Reading a predicted minibinder interface on a SocA-like Panacea domain protein

Phe23 is the residue to look at first on this target: an aromatic side chain in a loop, with Leu22 on one side and the acidic pair Asp24 and Glu25 on the other. The target is a bacterial antitoxin SocA-like Panacea domain-containing protein, possibly just one domain of it. The binder is a 67-residue minibinder. In the starting design, its helix 3 lays Phe42 and Ile45 against target Phe23, while Ser38 hydrogen-bonds to target Asp24. Further along the site are more acidic residues (Asp58, Glu62, Asp69) and greasy ones (Leu3, Ile68, Ile72). Structures and binding effects here are all a model's reasonable guesses; nothing was measured.

Target sequence: MKLHKIVYYCQAWSLVWDEKSLFDEEIEAWANGPVVRRLFSYHKGQYSISNISLGNPDALNEKQKETIDSVINYYGDKSAQWLIELTHLEDPWKNVRIGMEPTERGNRIITNESMAEYYSSL

Starting binder sequence: QSIFEKILSMSKKEAEEAYKEYSKAVGKKGKGNPNASSEEKFEAILIWAIILLRAQGNTAEELLFNQ

Modelled complex:
């Protein structure tokens, strides 16, 4: 699912550009790249746009919105497979997968610290 | 119909219009809410990202499914 990879990169670049996490949900290193488990709960939920707008129109500040925009402008036209392959080449995913077969199921956590370290060095 | 299903079903043009309207509403104060829950923040991230991805021409299938 391409959305997982996009949201992963939103967190990665928030840690680098804004020096702050964008969200608190954990990121897991699955065989097909980083996964934000919380995303699966939205396949079950029923929400209206009015409820979300009424709930918190200010949940994101201007800098966080700019970070999301920048990430999507860069990654948003890439295929899901392209994004998966990119994450497989990068230390945050690779390092938590050491000793695992390429197709082996796993849910080890990719830490914000490892993401900040790697993506700040690019 | 959930908001995510609605956003995922929009045409590209509808998503472009929704992005402009939502960005005005969400960015109106500019400060962010320090008391917003983790859940509120995560939902806002998803709405913002999905609307923009749809506005760029990404399909619901591309965002939600691996082929």
């Amino acid at each position: 699912m391409k959305l997982h990879k996009i949201v992963y990169y939103c967190q990665a670049w928030s840690l680098v550009w804004d020096e702050k996490s964008l969200f608190d949900e954990e990121i897991e290193a699955w065989a097909n790249g980083p996964v934000v488990r919380r995303l699966f709960s939205y396949h079950k939920g029923q929400y209206s746009i009015s409820n979300i707008s009424l709930g918190n129109p200010d949940a994101l500040n201007e800098k966080q919105k700019e970070t999301i925009d920048s990430v999507i402008n860069y990654y948003g036209d890439k295929s899901a497979q392209w994004l998966i392959e990119l994450t497989h080449l990068e230390d945050p995913w690779k390092n938590v997968r050491i000793g695992m077969e390429p197709t082996e199921r796993g849910n080890r956590i990719i830490t914000n610290e490892s993401m900040a370290e790697y993506y700040s060095s690019l | 119909q959930s908001i995510f299903e609605k956003i995922l079903s929009m045409s590209k043009k509808e998503a472009e219009e929704a992005y402009k309207e939502y960005s005005k509403a969400v960015g109106k104060k500019g400060k962010g809410n320090p008391n917003a829950s983790s859940e509120e923040k995560f939902e806002a991230i998803l709405i913002w990202a999905i609307i923009l991805l749809r506005a760029q021409g990404n399909t619901a299938e591309e965002l939600l499914f691996n082929q």

Each design below is built on the incumbent, meaning the best design so far.

1. The first design carries V26I, S38K and L52H. In the incumbent, Val26 on helix 2 packs against target Pro57 and Lys65, Ser38 at the start of helix 3 hydrogen-bonds to target Asp24, and Leu52 further along helix 3 packs on target Asp69 and Ile72. As for V26I, S38K and L52H, the binder is predicted to end up binding better, so all three are carried forward. Ile26 keeps the same neighbors, Lys38 forms a salt bridge with Asp24, and His52 adds hydrogen bonds to target Asp69 and Asn73. A plausible reason is that a positive lysine suits a negative aspartate, though the three changes can't be separated.

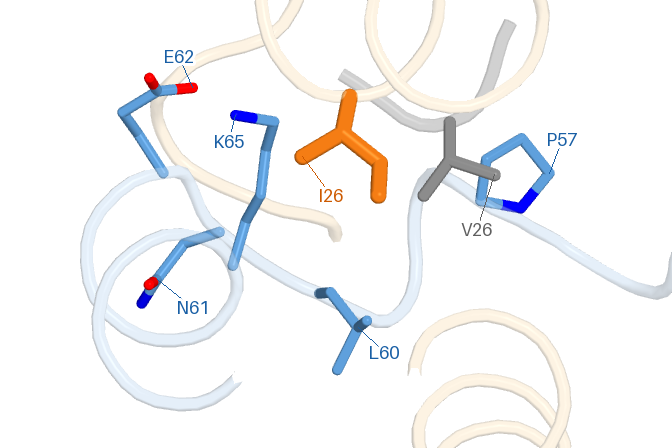
V26I, with the old side chain in gray, the new one in orange and target residues Pro57, Leu60, Asn61, Glu62 and Lys65 in blue. Dashes in these pictures mark polar contacts in a single prediction; the text counts only contacts that most of the models share.

2. Next come S2H, K31Y and F42L. Ser2, in the loop at the binder's start, only grazes target Gln46, Tyr47 and Ser48, and Lys31, in the loop after helix 2, just reaches target Asn61. Phe42 on helix 3 packs on target Phe23, Glu25, Val36, Arg38, Leu39 and Tyr42. The predicted outcome of S2H, K31Y and F42L for engagement of the target is no real change, and the incumbent stays. His2 now packs on Gly45 and Tyr47, Tyr31 is as marginal as the lysine was, and Leu42 gives up only Val36. Leucine is also nonpolar, which may be why it holds most of the phenylalanine's contacts.

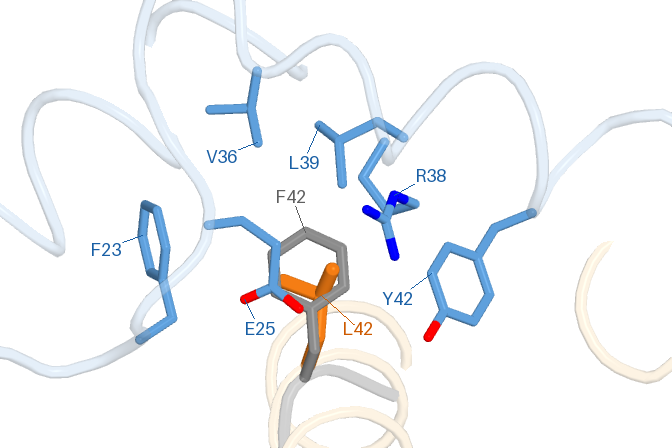
F42L beside target residues Phe23, Glu25, Val36, Arg38, Leu39 and Tyr42.

3. This design has E40M and L53Y, both on helix 3. Glu40 hydrogen-bonds to target Asn56, and Leu53 packs on target Ile6 and Ile72. Relative to the running best, E40M and L53Y are predicted to bind about the same, so neither is kept. Met40 still packs on Asn56 but without the hydrogen bond. Tyr53 swaps Ile72 for Gly76, keeps Ile6, and both packs on and hydrogen-bonds to target Lys2. Meanwhile binder Asn58 loses its own hydrogen bond to Lys2, so the gains and losses may roughly cancel.

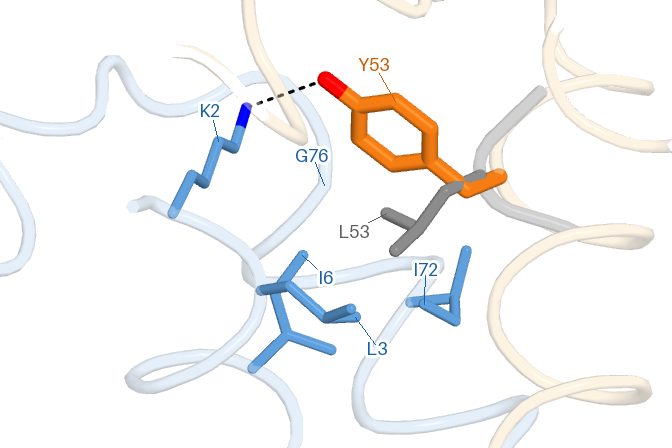
L53Y beside target residues Lys2, Leu3, Ile6, Ile72 and Gly76.

4. Here the substitutions are K29A and N58F. Lys29 on helix 2 has no steady partner on the target in the incumbent. Asn58, in the loop before helix 4, hydrogen-bonds to target Lys2 and to the backbone of target Gly76. It seems that K29A and N58F, when placed in the running best, are favorable to predicted binding, and both are carried forward. Ala29 packs on target Asp58, and Phe58 packs on Gly76 and Asp77 in place of the two hydrogen bonds. Perhaps the larger aromatic surface makes up for the lost polar contacts, but K29A may share the credit.

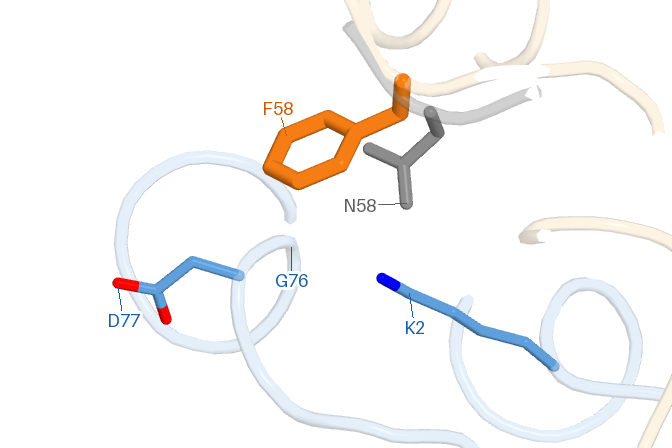
N58F beside target residues Lys2, Gly76 and Asp77.

5. E5D, I7A and K31P come together. Glu5 on helix 1 sits at the edge of target His43, Ile7 on the same helix has no steady contact, and Lys31 still only brushes Asn61. As for E5D, I7A and K31P, the binder ends up with worse predicted binding, and the incumbent stays. Asp5 loses even the slight approach to His43, Ala7 touches nothing steadily, and Pro31 is as peripheral as the lysine. Contacts this thin don't explain the drop.

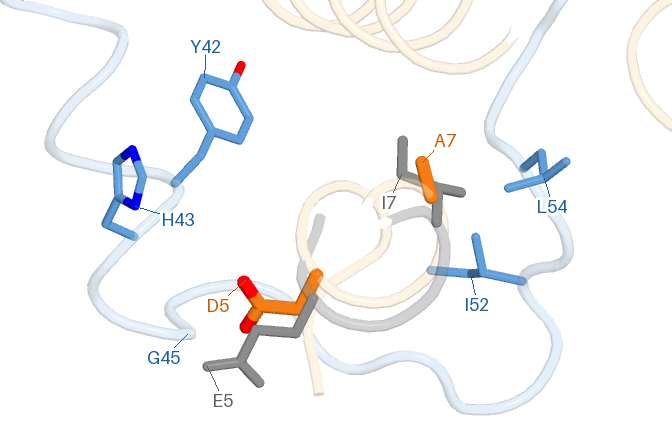
E5D and I7A beside target residues Tyr42, His43, Gly45, Ile52 and Leu54.

6. The next pair is I3A and E5D, both on helix 1. Ile3 lies lightly against target Tyr47 and Gly55, and Glu5 is again near His43. The computed outcome of I3A and E5D for engagement of the target is no change, and neither is adopted. Ala3 shifts to a faint touch on target Leu54, and Asp5 has no steady contact. Little was held at either position, so it makes sense that little is lost.

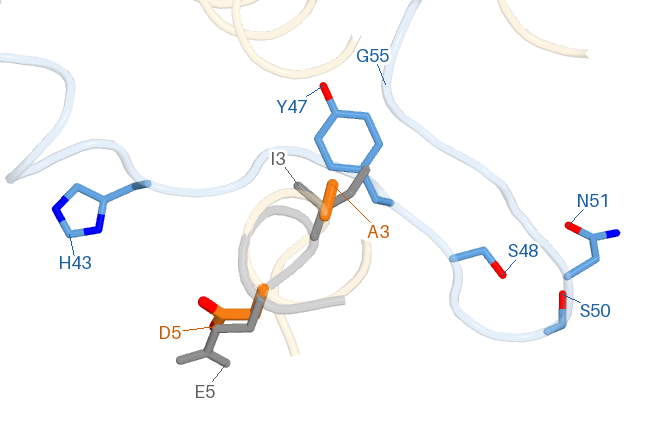
I3A and E5D beside target residues His43, Tyr47, Ser48, Ser50, Asn51 and Gly55.

7. I3A returns, now with W48F. Ile3 has the same light touch on Tyr47 and Gly55. Trp48, on helix 3, packs on target Lys65, Ile68 and Asp69 and also hydrogen-bonds to Asp69. Relative to the running best, I3A and W48F are predicted to bind better, and both are carried forward. Phe48 packs on the same three residues without the hydrogen bond, Ala3 packs on Leu54, and binder Tyr19 gains packing on and a hydrogen bond to Asp69. One possible reading is that the smaller Phe48 leaves Asp69 open to Tyr19.

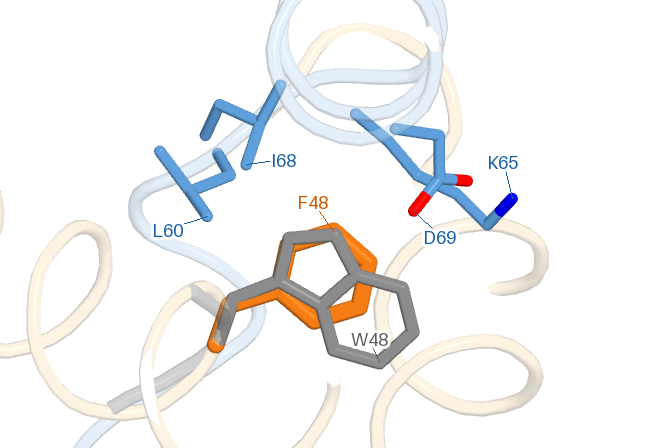
W48F beside target residues Leu60, Lys65, Ile68 and Asp69.

8. A3P, F4I and F65Y are tried next. Ala3 packs on target Leu54, Phe4 beside it packs on target Tyr42, and Phe65, near the binder's end, skims target Met1 and His43. It seems that A3P, F4I and F65Y, when placed in the running best, are inconsequential for predicted binding, and the incumbent stays. Pro3 and Ile4 keep their partners, and residue 65 gains a backbone-to-backbone hydrogen bond with Met1. The replacements at 3 and 4 are still nonpolar, which fits the flat result.

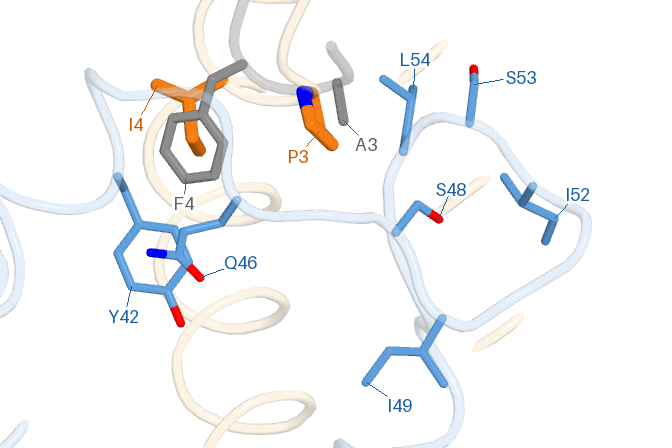
A3P and F4I beside target residues Tyr42, Gln46, Ser48, Ile49, Ile52, Ser53 and Leu54.

9. This design combines G30N, E43L and H52F. Gly30, in the loop after helix 2, shares a backbone-to-backbone hydrogen bond with target Glu62. Glu43 on helix 3 packs on target Tyr42 and Ile49, and His52 packs on Asp69 and Ile72 while hydrogen-bonding to Asp69. As for G30N, E43L and H52F, the binder is predicted to end up binding worse, and none is kept. The Gly30 hydrogen bond disappears, Leu43 keeps only Tyr42, and Phe52 packs on Asp69, Ile72 and Asn73. Phenylalanine can't hydrogen-bond to Asp69 through its side chain, which may be part of the cost.

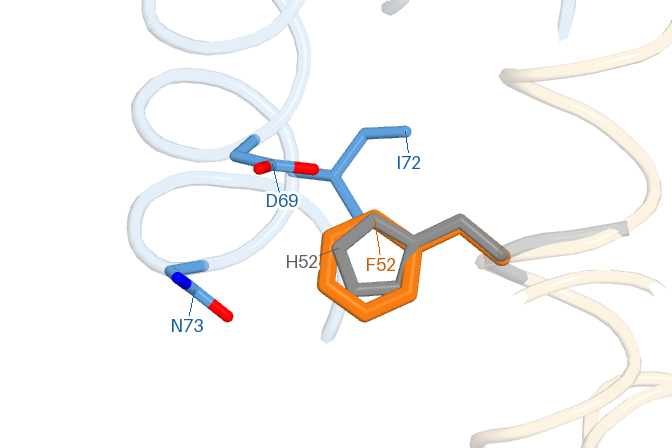
H52F beside target residues Asp69, Ile72 and Asn73.

10. K24E and F65Y follow. Lys24 on helix 2 has no steady target contact, and Phe65 still only skims Met1 and His43. The modelled outcome of K24E and F65Y for engagement of the target is no change, so the incumbent stays. Glu24 finds no partner either, and this time Tyr65 makes no steady contact. Both positions seem to sit at the margin of the interface.

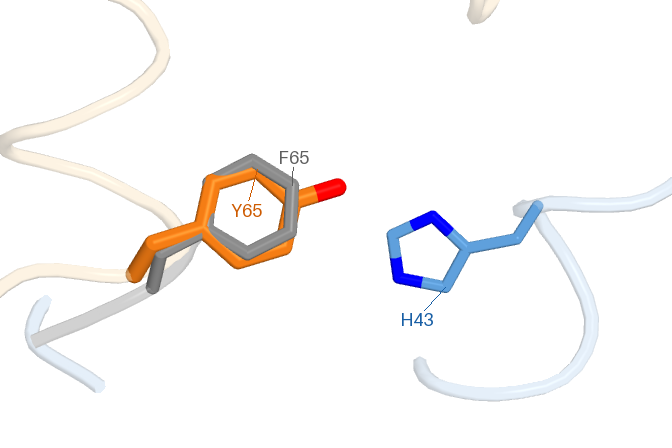
F65Y beside target residue His43.

11. Now A44L, I45F and L63M. Ala44 on helix 3 packs on target Leu60, and its neighbor Ile45 packs on Leu22, Phe23 and Ile68. Leu63 on helix 4 pairs backbone to backbone with target Lys2 and Leu3. Relative to the running best, A44L, I45F and L63M are predicted to bind far worse, and all are dropped. Leu44 adds Pro57 and Ala59, Phe45 adds Val7 and Cys10, and Met63 keeps only the Leu3 pairing. More contact with a much poorer prediction may point to crowding by the bigger side chains, though L63M could also contribute.

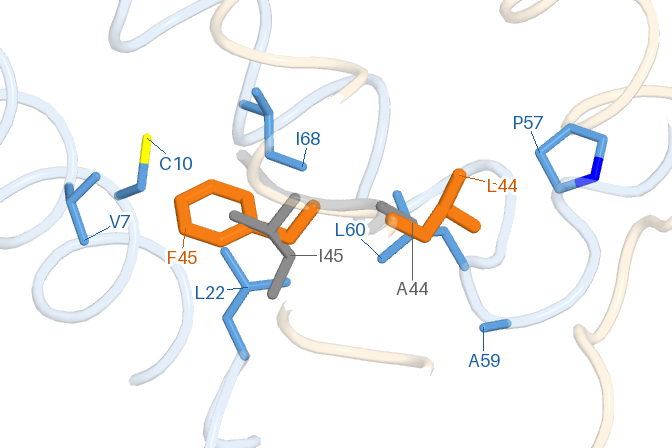
A44L and I45F beside target residues Val7, Cys10, Leu22, Pro57, Ala59, Leu60 and Ile68.

12. A3Q, G27A and F65L come next. Ala3 packs on Leu54, Gly27 on helix 2 lies close to target Glu62, and Phe65 is as marginal as before. It seems that A3Q, G27A and F65L, when placed in the running best, are inconsequential for expected binding, and none is adopted. Gln3 moves to target Ile49, Ala27 makes a backbone hydrogen bond to Glu62, and Leu65 just reaches Met1. Position 3 appears tolerant, perhaps because its contact is small to begin with.

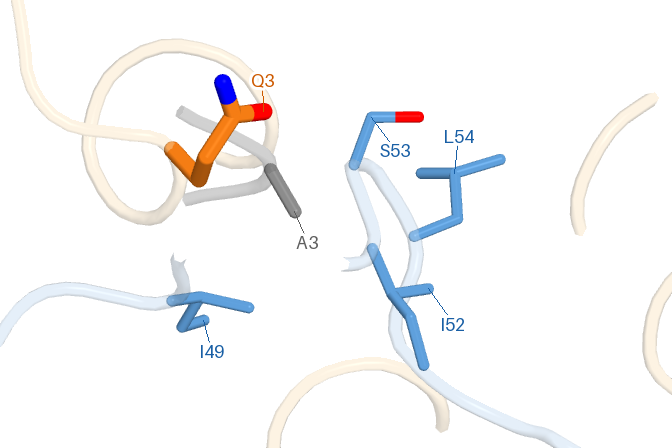
A3Q beside target residues Ile49, Ile52, Ser53 and Leu54.

13. The substitutions here are I7Q, A29G and E40R. Ile7 grazes target Leu54, Ala29 packs on Asp58, and Glu40 hovers near Asn56 and Ala59. As for I7Q, A29G and E40R, the binder ends up with far worse predicted binding, and the incumbent stays. Gln7 loses Leu54, Gly29 hardly reaches Asp58, and Arg40 hydrogen-bonds to target Asn51 and packs on Leu54. Binder Tyr22 loses its packing on Leu54 and its hydrogen bond to that residue's backbone. That loss could matter, but which substitution causes it is unclear.

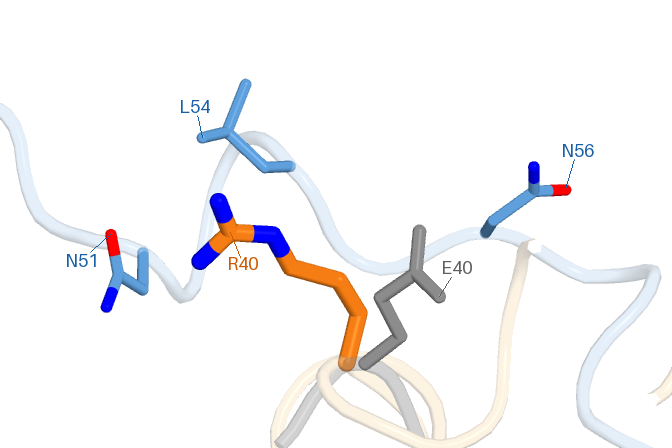
E40R beside target residues Asn51, Leu54 and Asn56.

14. E43P and L53A are both on helix 3. Glu43 packs on Tyr42 and Ile49, and Leu53 packs on Ile72 and Gly76. The predicted outcome of E43P and L53A for engagement of the target is a loss, and neither is kept. Pro43 holds Tyr42 and trades Ile49 for Tyr47, while Ala53 keeps Ile72 but not Gly76. Alanine is smaller than leucine and probably fills less of that spot, but E43P may be just as responsible.

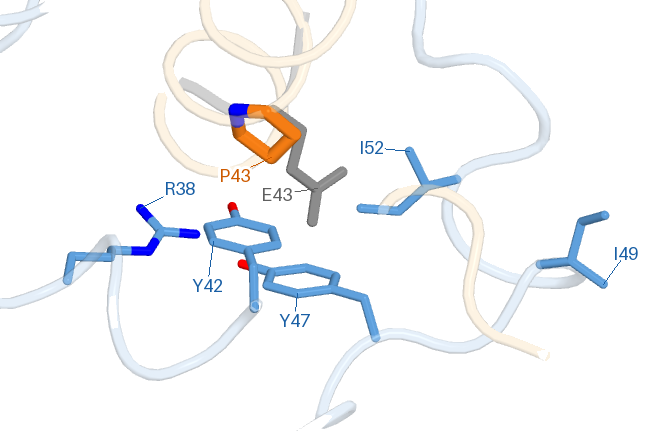
E43P beside target residues Arg38, Tyr42, Tyr47, Ile49 and Ile52.

15. I7A and K31P reappear, this time with G27E. Ile7 grazes Leu54, Lys31 stays at the edge of Asn61, and Gly27 lies near Glu62. Relative to the running best, I7A, G27E and K31P are predicted to bind better, and all three are carried forward. Ala7 and Pro31 touch about what their predecessors did, while Glu27 puts a negative charge close to the negative Glu62. That should be mildly unfavorable, if anything, so the contacts don't explain the gain.

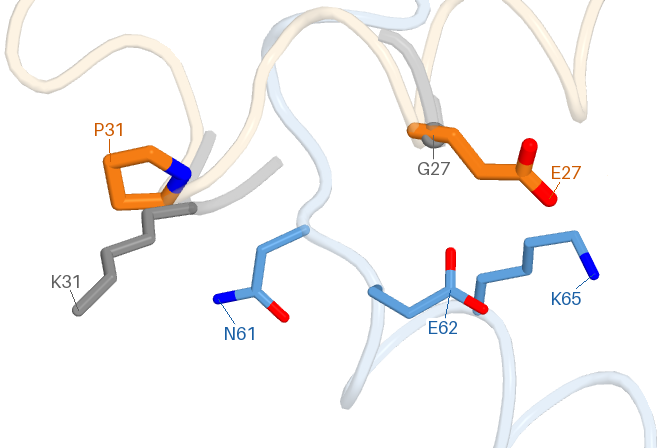
G27E and K31P beside target residues Asn61, Glu62 and Lys65.

16. F4E and I45Y are next. Phe4 packs on Tyr42 and His43, and Ile45 packs on Leu22, Phe23 and Ile68. It seems that F4E and I45Y, when placed in the running best, are unfavorable to predicted binding, and the incumbent stays. Glu4 has no steady contact, although neighboring Glu5 picks up both Tyr42 and His43. Tyr45 keeps its partners and adds Leu60. A charged side chain is a poor replacement for an aromatic one against Tyr42, which may explain part of the loss.

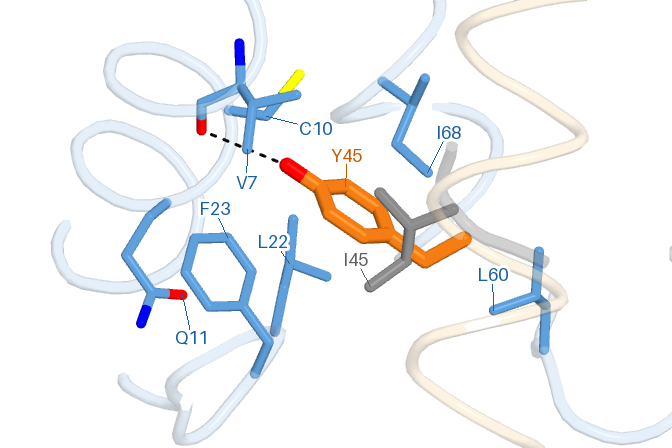
I45Y beside target residues Val7, Cys10, Gln11, Leu22, Phe23, Leu60 and Ile68.

17. This design pairs Y19K with N33Y. Tyr19 on helix 2 packs on and hydrogen-bonds to Asp69. Asn33, in the loop before helix 3, packs on Asp58 and pairs with it backbone to backbone. As for Y19K and N33Y, the binder is predicted to end up binding far worse, and both are dropped. Lys19 only nears Asp69 despite its opposite charge, and Tyr33 leaves Asp58 to pack on Asn61. Losing anchors at two acidic residues at once is a likely reason.

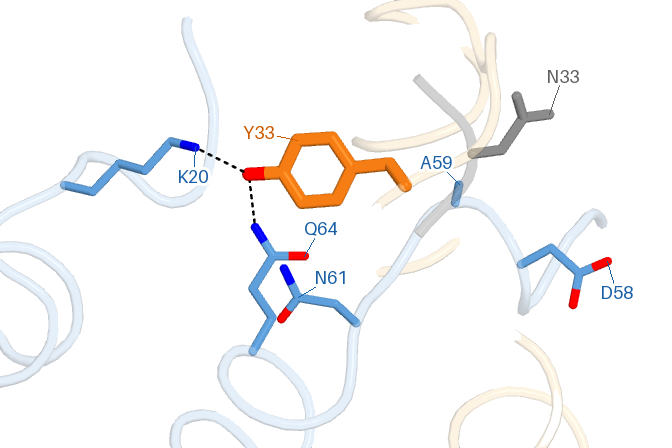
N33Y beside target residues Lys20, Asp58, Ala59, Asn61 and Gln64.

18. Y19F, E40F and F48Y are made together. Tyr19 has the Asp69 contacts just described, Glu40 hydrogen-bonds to Asn56, and Phe48 packs on Lys65, Ile68 and Asp69. The computed outcome of Y19F, E40F and F48Y for engagement of the target is a loss, and none is kept. Phe19 scarcely meets Asp69, Phe40 has only a faint touch on Asn56 and Ala59, and Tyr48 keeps its packing and adds a hydrogen bond to Asp69. Phenylalanine has no hydroxyl, so position 19 can no longer make its hydrogen bond, and the new one from Tyr48 doesn't seem to compensate.

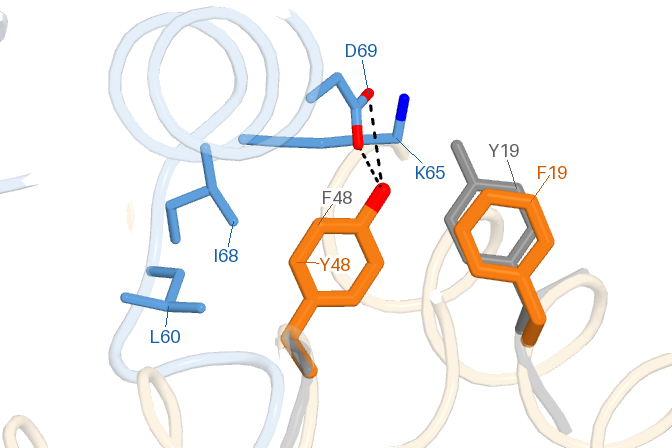
Y19F and F48Y beside target residues Leu60, Lys65, Ile68 and Asp69.

19. F48L and L53M are both on helix 3. Phe48 packs on Lys65, Ile68 and Asp69, and Leu53 packs on Ile72. Relative to the running best, F48L and L53M are predicted to bind about the same, so the incumbent stays. Leu48 keeps Lys65 and Ile68 but not Asp69, while Met53 keeps Ile72 and adds Ile6. Both replacements are nonpolar, which is consistent with so little changing.

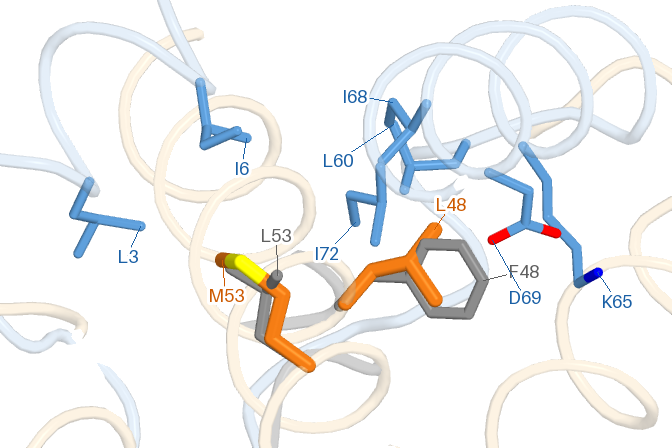
F48L and L53M beside target residues Leu3, Ile6, Leu60, Lys65, Ile68, Asp69 and Ile72.

The overall best is therefore the design from paragraph 15, predicted to bind far better than the start. It carries I3A, I7A, V26I, G27E, K29A, K31P, S38K, W48F, L52H and N58F.

Final binder sequence: QSAFEKALSMSKKEAEEAYKEYSKAIEKAGPGNPNASKEEKFEAILIFAIIHLRAQGFTAEELLFNQ

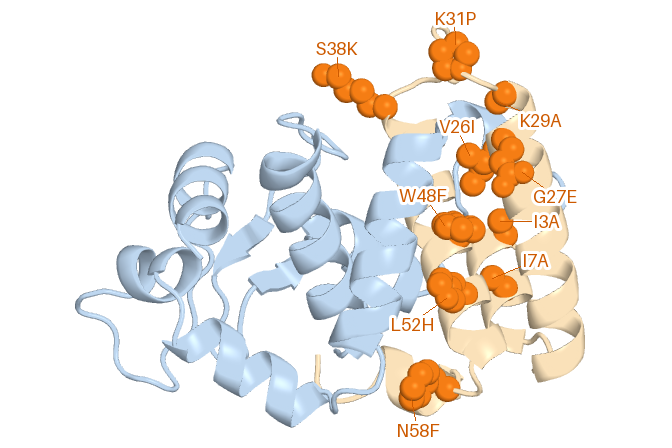
The whole final complex, target pale blue and binder pale orange, with side chains that differ from the start shown as orange spheres.

So what does this target want from a binder? Every design changed several residues at once, so these are leanings. The predictions favor a nonpolar stripe down helix 3. Position 42 takes phenylalanine or leucine against target Phe23 and Leu39. Position 45 looks best left as isoleucine, since both larger aromatics came in losing designs, and Ala44 beside it is best kept small. Position 48 wants a nonpolar side chain on Lys65 and Ile68, and position 53 a fairly large one near Ile72.

Around that stripe, the acidic residues want specific partners: Lys38 for Asp24, Tyr19 with its hydroxyl for Asp69, His52 for Asp69, and Asn33 for Asp58. Replacing Tyr19, His52 or Asn33 always came with a predicted loss, though never in isolation. Phe58 against Gly76 and Asp77 also belongs to the best design. On helix 1, position 4 should stay nonpolar to meet Tyr42, while position 3 accepts almost anything tried, as does position 65 near the binder's end.

The things to avoid, on these predictions, are charge at position 4, extra bulk at 44 and 45, and trading away the partners of Asp58 and Asp69. Positions 7, 27 and 31 remain puzzling: I7A and K31P appear in both a losing and a winning design, and nothing in the contacts says why.